# Editing a minibinder against the YwpF-like protein

The target is the YwpF-like protein from Bacillus oleivorans.

Target sequence: MMKTFKLISFQIIDGETVHDIPLKDGLIINREDVEKRWLIETFIAQEYVGVFEDAFKNGNELFIQVVITRPENDPAPFRATVVKLKKINESYSVLLEGYINKSRNDYAELLLTHLLDKGITGDQLLEAFKTNMVTKPKLPAANKE

Starting binder sequence: MPPFTFADFLRAKRRLAGLDISERVRILYELYREWFLDDDDDDDDSPEGVQLHLQFRAAFSALEREQQQ

Folding the sequences together gives this model.
């Protein structure tokens, strides 16, 4: 079922840095389709438009975090491309299309697989998993042969 | 194609009456995307364009609130 949500906050992730984009307004739509595509619209002041213009011109994918509906909700990660920008008076409406970024869930599964492959089980597995989910060591690609 | 106008928006909004909320979201999304991707102009500073953007945002906000009920 297609649903619409209020976009509360929008942050661009650039390596280790987080760039907050103040919103005048915003919306996000979950199409709930086979493609699992989301539509994201940000309404922003002109001073913040440059990063979106650059991504649009270069065809670059943006890695973002958004909070939807209520300010206390957990950030949701997306990877999105800029589809179009419209200047509306002194402000810009930026339309993006994107997908939920699943990298966190993928890491947890990779870590668990890695620990099990090393023969770690029982209470030792639980403790190693807890520690490594905090420290997040780099893992080799799972099932690499 | 003729440009999407405020009259087109009002006509479409009337058609949403009586439809379930998911269908109203879908139709409004399709209209918004059509308007947004209109090739006429990347800069839409006309009074009609400004008003239409406000109306789309208001309509989505109303649907979002209705979904929470």
């Amino acid at each position: 079922m297609m649903k619409t949500f209020k976009l509360i906050s929008f942050q661009i992730i650039d390596g280790e840095t987080v760039h907050d984009i103040p919103l005048k307004d915003g919306l996000i739509i979950n199409r709930e389709d086979v493609e699992k595509r989301w539509l994201i619209e940000t309404f922003i002041a002109q001073e913040y438009v440059g990063v979106f213009e650059d991504a649009f011109k270069n065809g670059n994918e943006l890695f973002i975090q958004v909070v939807i509906t209520r300010p206390e909700n957990d950030p949701a990660p997306f990877r999105a491309t800029v589809v179009k920008l419209k200047k509306i008076n002194e402000s810009y409406s930026v339309l993006l299309e994107g997908y939920i970024n699943k990298s966190r869930n993928d890491y947890a599964e990779l870590l668990l697989t890695h620990l099990l492959d090393k023969g770690i089980t029982g209470d030792q597995l639980l403790e190693a998993f807890k520690t490594n989910m905090v420290t997040k060591p780099k893992l080799p690609a799972a099932n690499k042969e | 194609m003729p440009p999407f106008t405020f009259a087109d928006f009002l006509r479409a909004k009337r058609r949403l009456a009586g439809l379930d909320i998911s269908e109203r979201v879908r139709i409004l999304y399709e209209l918004y995307r059509e308007w947004f991707l209109d090739d006429d102009d990347d800069d839409d500073d006309s009074p009609e364009g400004v008003q239409l953007h406000l109306q789309f945002r208001a309509a989505f906000s109303a649907l979002e609130r209705e979904q929470q009920q």

All structures and binding effects described here are computed rather than measured.

## S to V at position 22 and R to I at position 26

In the starting binder, the first incumbent, both residues lie on helix 2. S22 touches target M1 and hydrogen-bonds to the backbone of target M2, a residue that R26 also contacts. Given these edits, the design is expected to fall far short of the incumbent in binding. No reliable pose emerges. Valine lacks serine's hydroxyl, so a lost hydrogen bond may contribute.

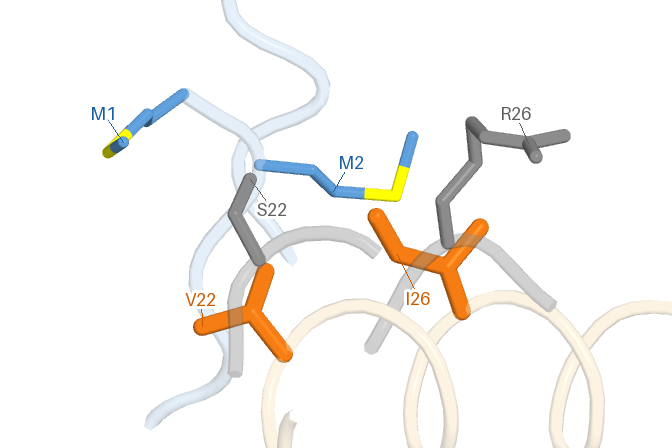
S to V at position 22 and R to I at position 26, overlaid on the incumbent's pose, with old side chains gray, new ones orange and target M1 and M2 blue. Each close-up shows one of several predicted models, with close polar atoms joined by dashes; a bond that most other predictions lack is treated as absent in the text.

## F to R at position 36 and F to M at position 60

Binder F36, on helix 2, lies against target K84, K86, S93, V94 and L95. Binder F60, on helix 3, covers target T4, L27 and I29. The predicted interaction loses much strength against the incumbent, and the binder cannot be placed with confidence. Either ring, or both, may be needed to cover nonpolar surface on the target's strands.

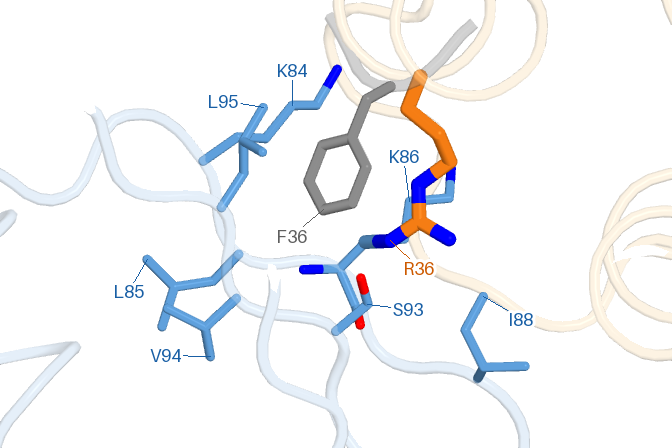
F to R at position 36, among target K84, K86, S93 and L95.

## F to S at position 36 and L to Q at position 37

These edits replace the binder's F36 ring and neighboring L37, which touches target K84. Set against the incumbent, the design is a weaker predicted binder. S36 only grazes target K84, K86 and L95, and Q37 hardly reaches K84. The polar replacements probably leave target L95 and the lysines' hydrocarbon stems poorly covered.

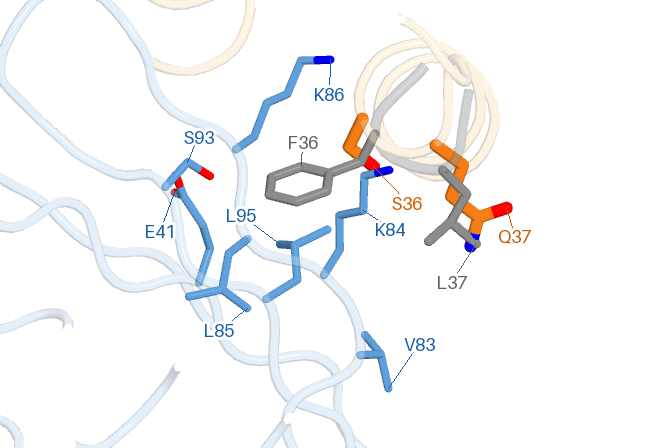
F to S at position 36 and L to Q at position 37, near target K84, K86 and L95.

## M to R at position 1 and E to R at position 64

Binder M1 has no stable target contact, while E64, on helix 3, rests against target T4 and F5. As a variant of the incumbent, this design is predicted to bind about equally well, and it is not kept. R64 retains both contacts and reaches target K6, where charge repulsion may offset the added packing. Binder R1 finds no steady partner.

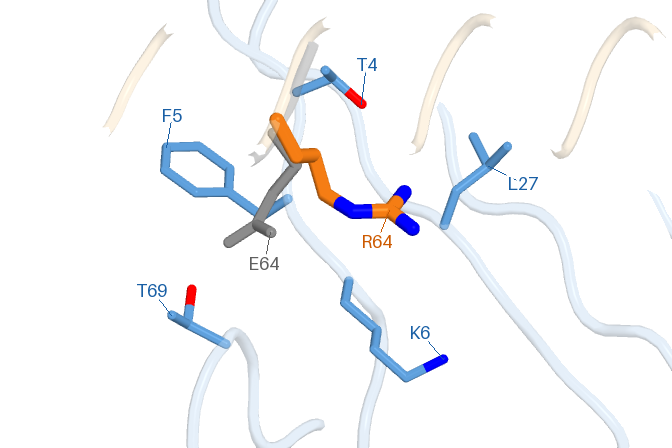
E to R at position 64, beside target T4, F5 and K6.

## D to N at position 39 and F to L at position 60

Binder loop residue D39 only brushes target K84, whereas F60 covers target T4, L27 and I29. Given these edits, binding is expected to fall far below the incumbent's. There is no dependable pose to inspect. Losing the broad ring seems the likelier cause, although neither edit is tested alone.

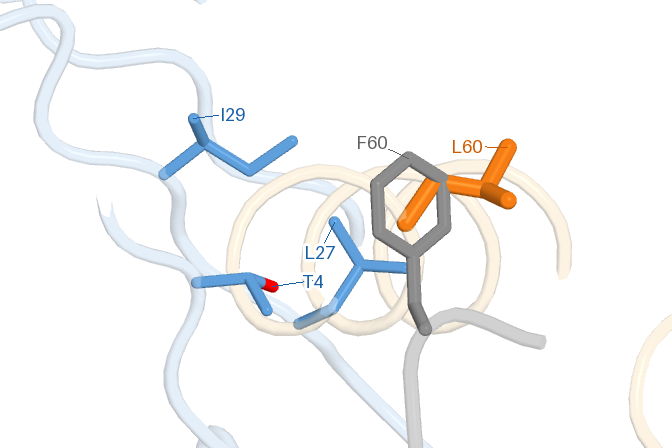
F to L at position 60, overlaid on the incumbent's pose beside target T4, L27 and I29.

## W to F at position 35 and D to S at position 45

Binder W35, on helix 2, leans on target K86, and loop residue D45 hydrogen-bonds to the backbone of target N89. The modelled interaction gains greatly in strength, and this design becomes the incumbent.

S45 keeps the hydrogen bond and also packs against target N89, while F35 has no steady contact. Binder D44 gains packing and a salt bridge with target K86, and binder Y32 shifts from target E41 to L39. Removing tryptophan may free the lysine to pair with D44, and serine may ease repulsion within the acidic loop. Their contributions cannot be separated.

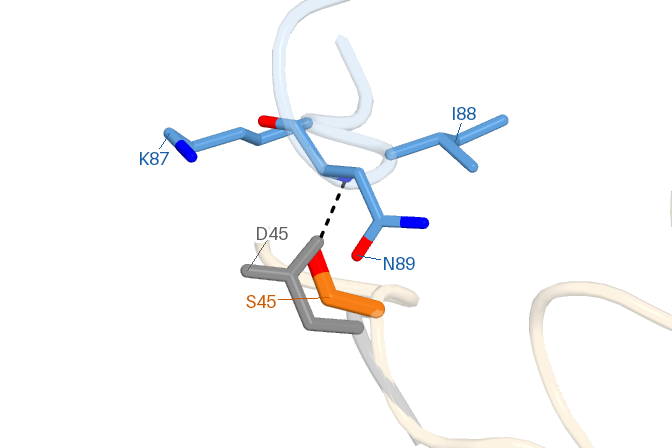
D to S at position 45, beside target K87, I88 and N89.

## R to W at position 33 and H to Y at position 53

In the new incumbent, R33 on helix 2 forms a salt bridge with target E97, and H53 on helix 3 touches target I88. Set against it, this design is a far weaker predicted binder.

W33 meets target L39, V83 and L95, while Y53 contacts target F43, I88 and S93 and hydrogen-bonds to E41. However, the salt bridge disappears and binder L37 leaves target V83 and K84. The bulky rings may win their contacts at their neighbors' expense.

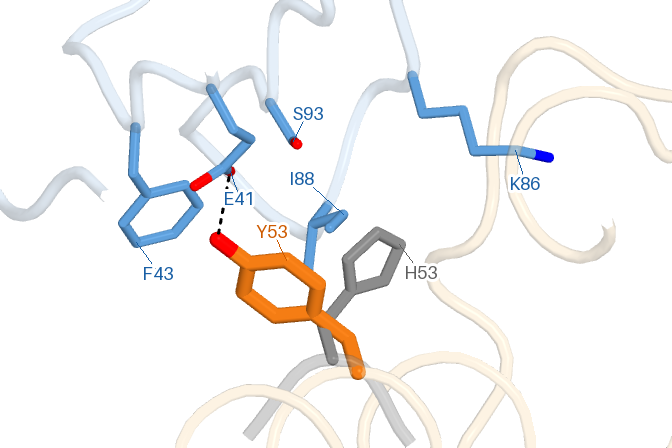
H to Y at position 53, among target E41, F43, I88 and S93.

## F to L at position 36 and D to S at position 41

Binder F36 contacts target K84, K86, S93 and L95, and loop residue D41 makes a backbone hydrogen bond to K86. As a variant of the incumbent, this is a much weaker binder in the model. L36 gains a backbone bond to target K86 but packs against only K86 and L95, and S41 scarcely meets the target. Reduced coverage and a looser loop could both contribute.

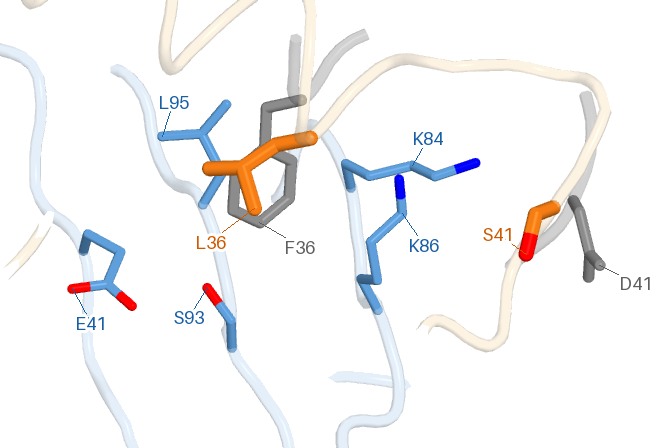
F to L at position 36 and D to S at position 41, near target K84, K86, S93 and L95.

## F to L at position 36 and E to R at position 64

Binder F36 spans the patch around target L95, and E64 touches target T4 and F5. Given these edits, the design is expected to bind far less well than the incumbent. L36 loses target K84 and S93, while R64 again approaches target K6. Because the arginine was tolerated in an earlier background, suspicion falls on leucine, which is hydrophobic but lacks a flat face.

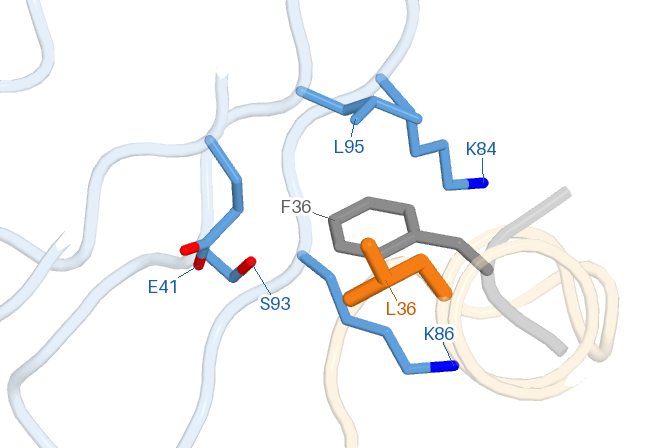
F to L at position 36, facing target K84, K86, S93 and L95.

## D to E at positions 43 and 44

In the binder's loop, D43 rests on target K87, while D44 forms a salt bridge with target K86 and pairs backbone to backbone with K87. The computed interaction loses much of the incumbent's strength. Both glutamates merely skim target K87, and binder D41 and D42 lose backbone bonds, although S45 gains one. Charge is unchanged, so the extra side-chain length probably disturbs the loop's fit.

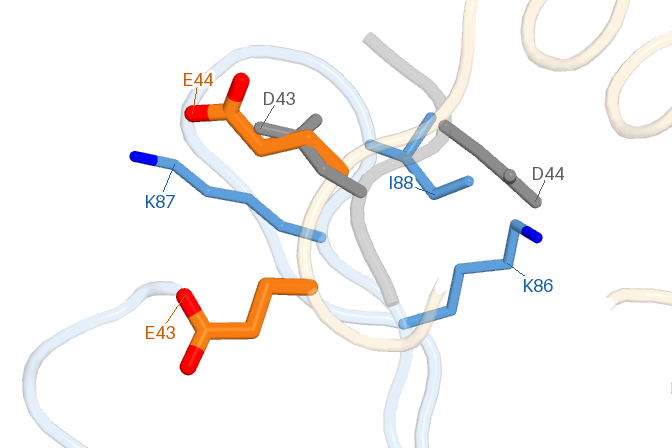
D to E at positions 43 and 44, along target K86, K87 and I88.

## D to A at position 39 and Q to F at position 67

Binder D39 now makes a backbone hydrogen bond to target K84 and a salt bridge with K86. Q67, on binder helix 3, touches target K3 and T4 and hydrogen-bonds to the T4 backbone. Set against the incumbent, the design is predicted to bind far more weakly. A39 keeps the backbone bond and F67 the packing, which suggests that one or both lost polar side-chain interactions matter.

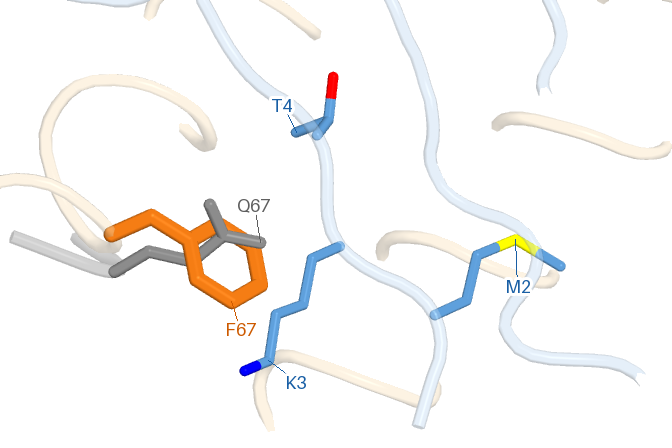
Q to F at position 67, beside target M2, K3 and T4.

## V to A at position 25 and L to V at position 37

On binder helix 2, V25 contacts target M2, K3 and T4, and L37 contacts target V83 and K84. As a variant of the incumbent, the design is a much weaker predicted binder. Its placement is uncertain. Shortening both side chains plausibly loosens two widely spaced supports of the helix.

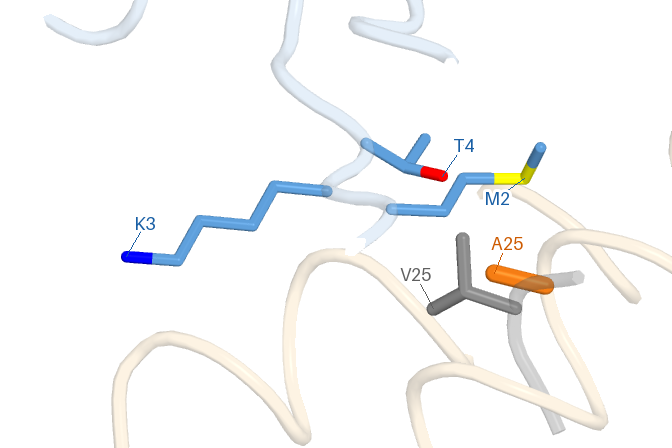
V to A at position 25, near target M2, K3 and T4.

## Y to T at position 29 and D to N at position 39

Binder Y29, on helix 2, touches target M2, I29, R31 and L39 and hydrogen-bonds to R31. Binder D39 engages target K84 and K86. The predicted interaction gains strength over the incumbent, and both edits are carried forward.

T29 retains only target M2 and I29. N39 keeps the backbone bond to target K84 and exchanges the K86 salt bridge for a hydrogen bond. Binder R33 moves onto target L39, nearing the like-charged R31 and losing its bridge to E97. These contacts do not readily explain the gain, though asparagine may reduce repulsion within the loop. Its presence here also points to position 60 as the source of the earlier loss with N39 and L60.

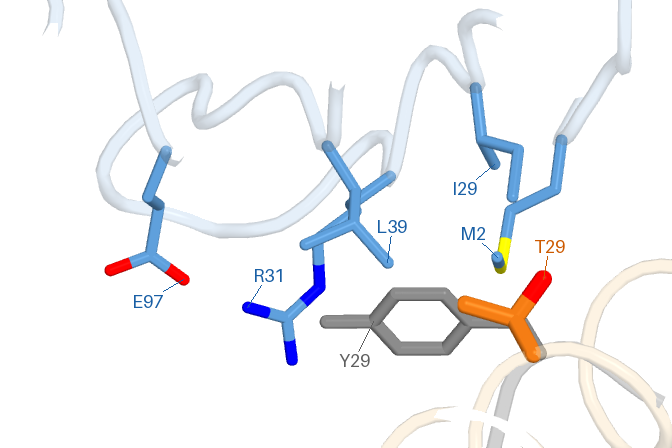
Y to T at position 29, among target M2, I29, R31 and L39.

## V to A at position 25 and F to L at position 36

Binder V25 sits against target M2, K3 and T4, and F36 against target K84, K86, S93 and L95. Given these edits, the design is expected to fall far short of the new incumbent in binding. A25 hardly reaches the target, and L36 packs against target L95 alone, with a backbone bond to K86. Both smaller residues probably underfill their sites.

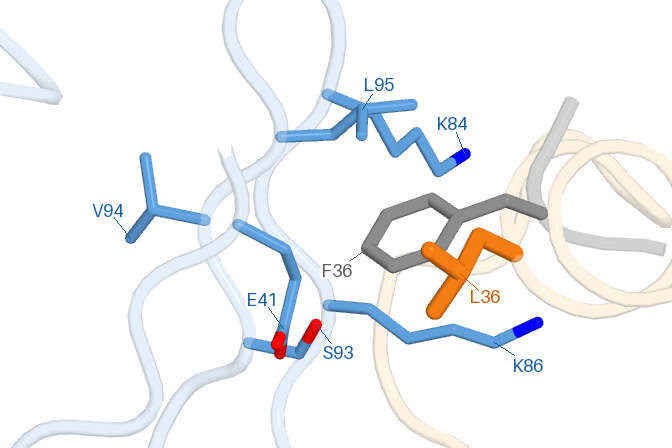
F to L at position 36, with target K84, K86, S93 and L95.

## D to G at position 42 and F to M at position 60

Binder D42 pairs its backbone with that of target K87, and F60 covers target T4, L27 and I29. The modelled interaction weakens sharply against the incumbent, and no trustworthy pose results. Glycine may make the loop too mobile, and flexible methionine may substitute poorly for a rigid ring.

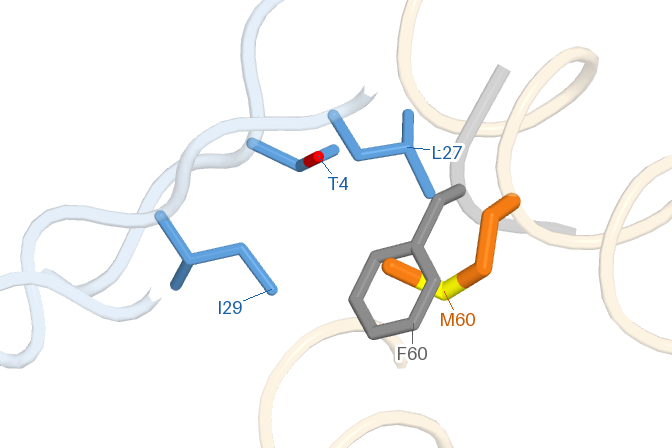
F to M at position 60, near target T4, L27 and I29.

## D to E at position 43 and H to W at position 53

Binder D43 touches target K87, and H53 touches target I88. Set against the incumbent, this design is a weaker predicted binder. E43 all but loses its contact, while W53 spreads over target F43, I88 and S93. Binder L37 again leaves target V83 and K84, hinting that a larger ring shifts the binder's seating.

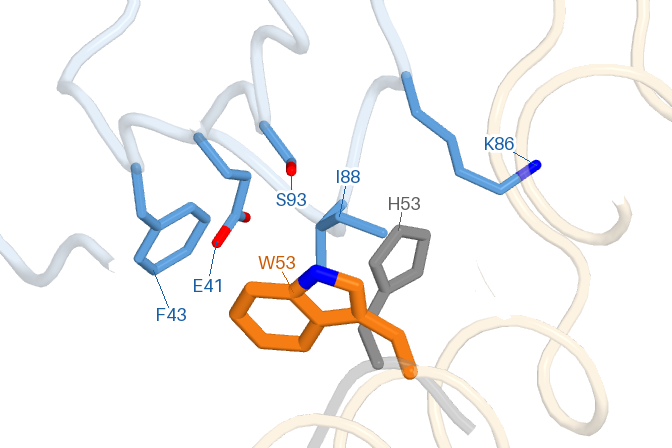
H to W at position 53, among target F43, I88 and S93.

## H to Y at position 53 and E to R at position 64

On binder helix 3, H53 meets target I88, and E64 meets target T4 and F5. As a variant of the incumbent, the design is computed to bind far more weakly. Y53 adds contacts with target E41, F43 and S93, including a hydrogen bond to E41, and R64 nears target K6. Binder L37 loses its packing, as in every design that enlarges position 53. Tyrosine is thus the likelier cause, though it is not isolated.

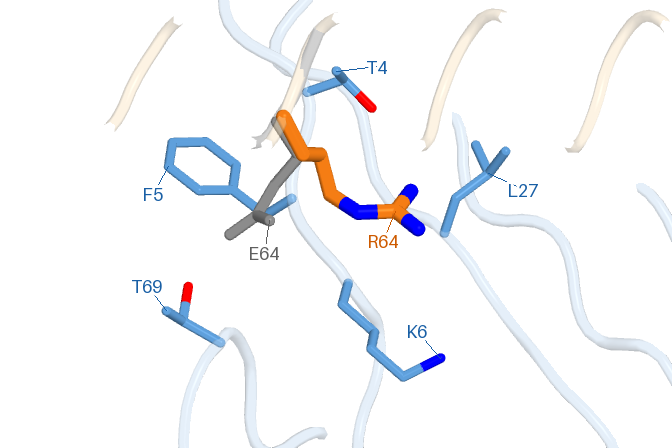
E to R at position 64, next to target T4, F5 and K6.

## The final design and what the target favors

The best design carries four edits: Y to T at position 29, W to F at position 35, D to N at position 39 and D to S at position 45. It is predicted to bind far better than the start, with a confidently modelled interface.

Final sequence: MPPFTFADFLRAKRRLAGLDISERVRILTELYREFFLDNDDDDDSSPEGVQLHLQFRAAFSALEREQQQ

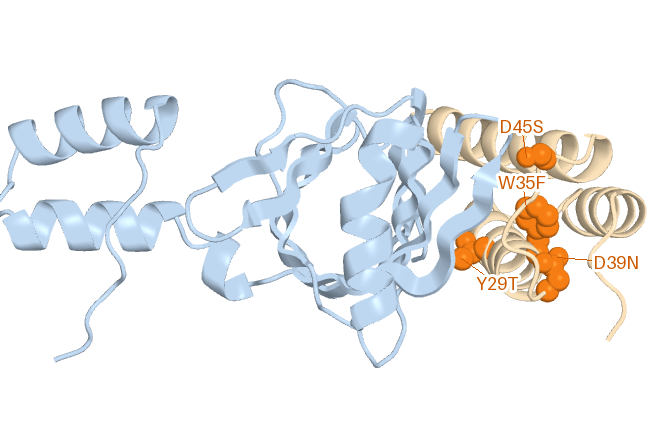
The final complex, with the target pale blue, the binder pale orange and side chains that differ from the start as orange spheres.

The predictions favor two phenylalanine anchors on the binder: F36 over target L95 and the nearby lysines, and F60 over target T4, L27 and I29. Every design replacing either fares worse, although each also carries a second edit. Hydrophobic V25 and L37 appear to support these anchors, while binder S22 and Q67 supply hydrogen bonds to the backbone near the target's N terminus.

Along target K84 to N89, the predictions favor a closely fitted binder loop with short polar side chains: aspartates at positions 41 to 44, flanked by neutral N39 and S45. Both improvements combine the removal of one loop charge with a smaller residue on helix 2, at position 29 or 35.

The predictions disfavor trimming the hydrophobic contacts, lengthening the loop's aspartates and enlarging H53, where added local contacts accompany weaker computed binding.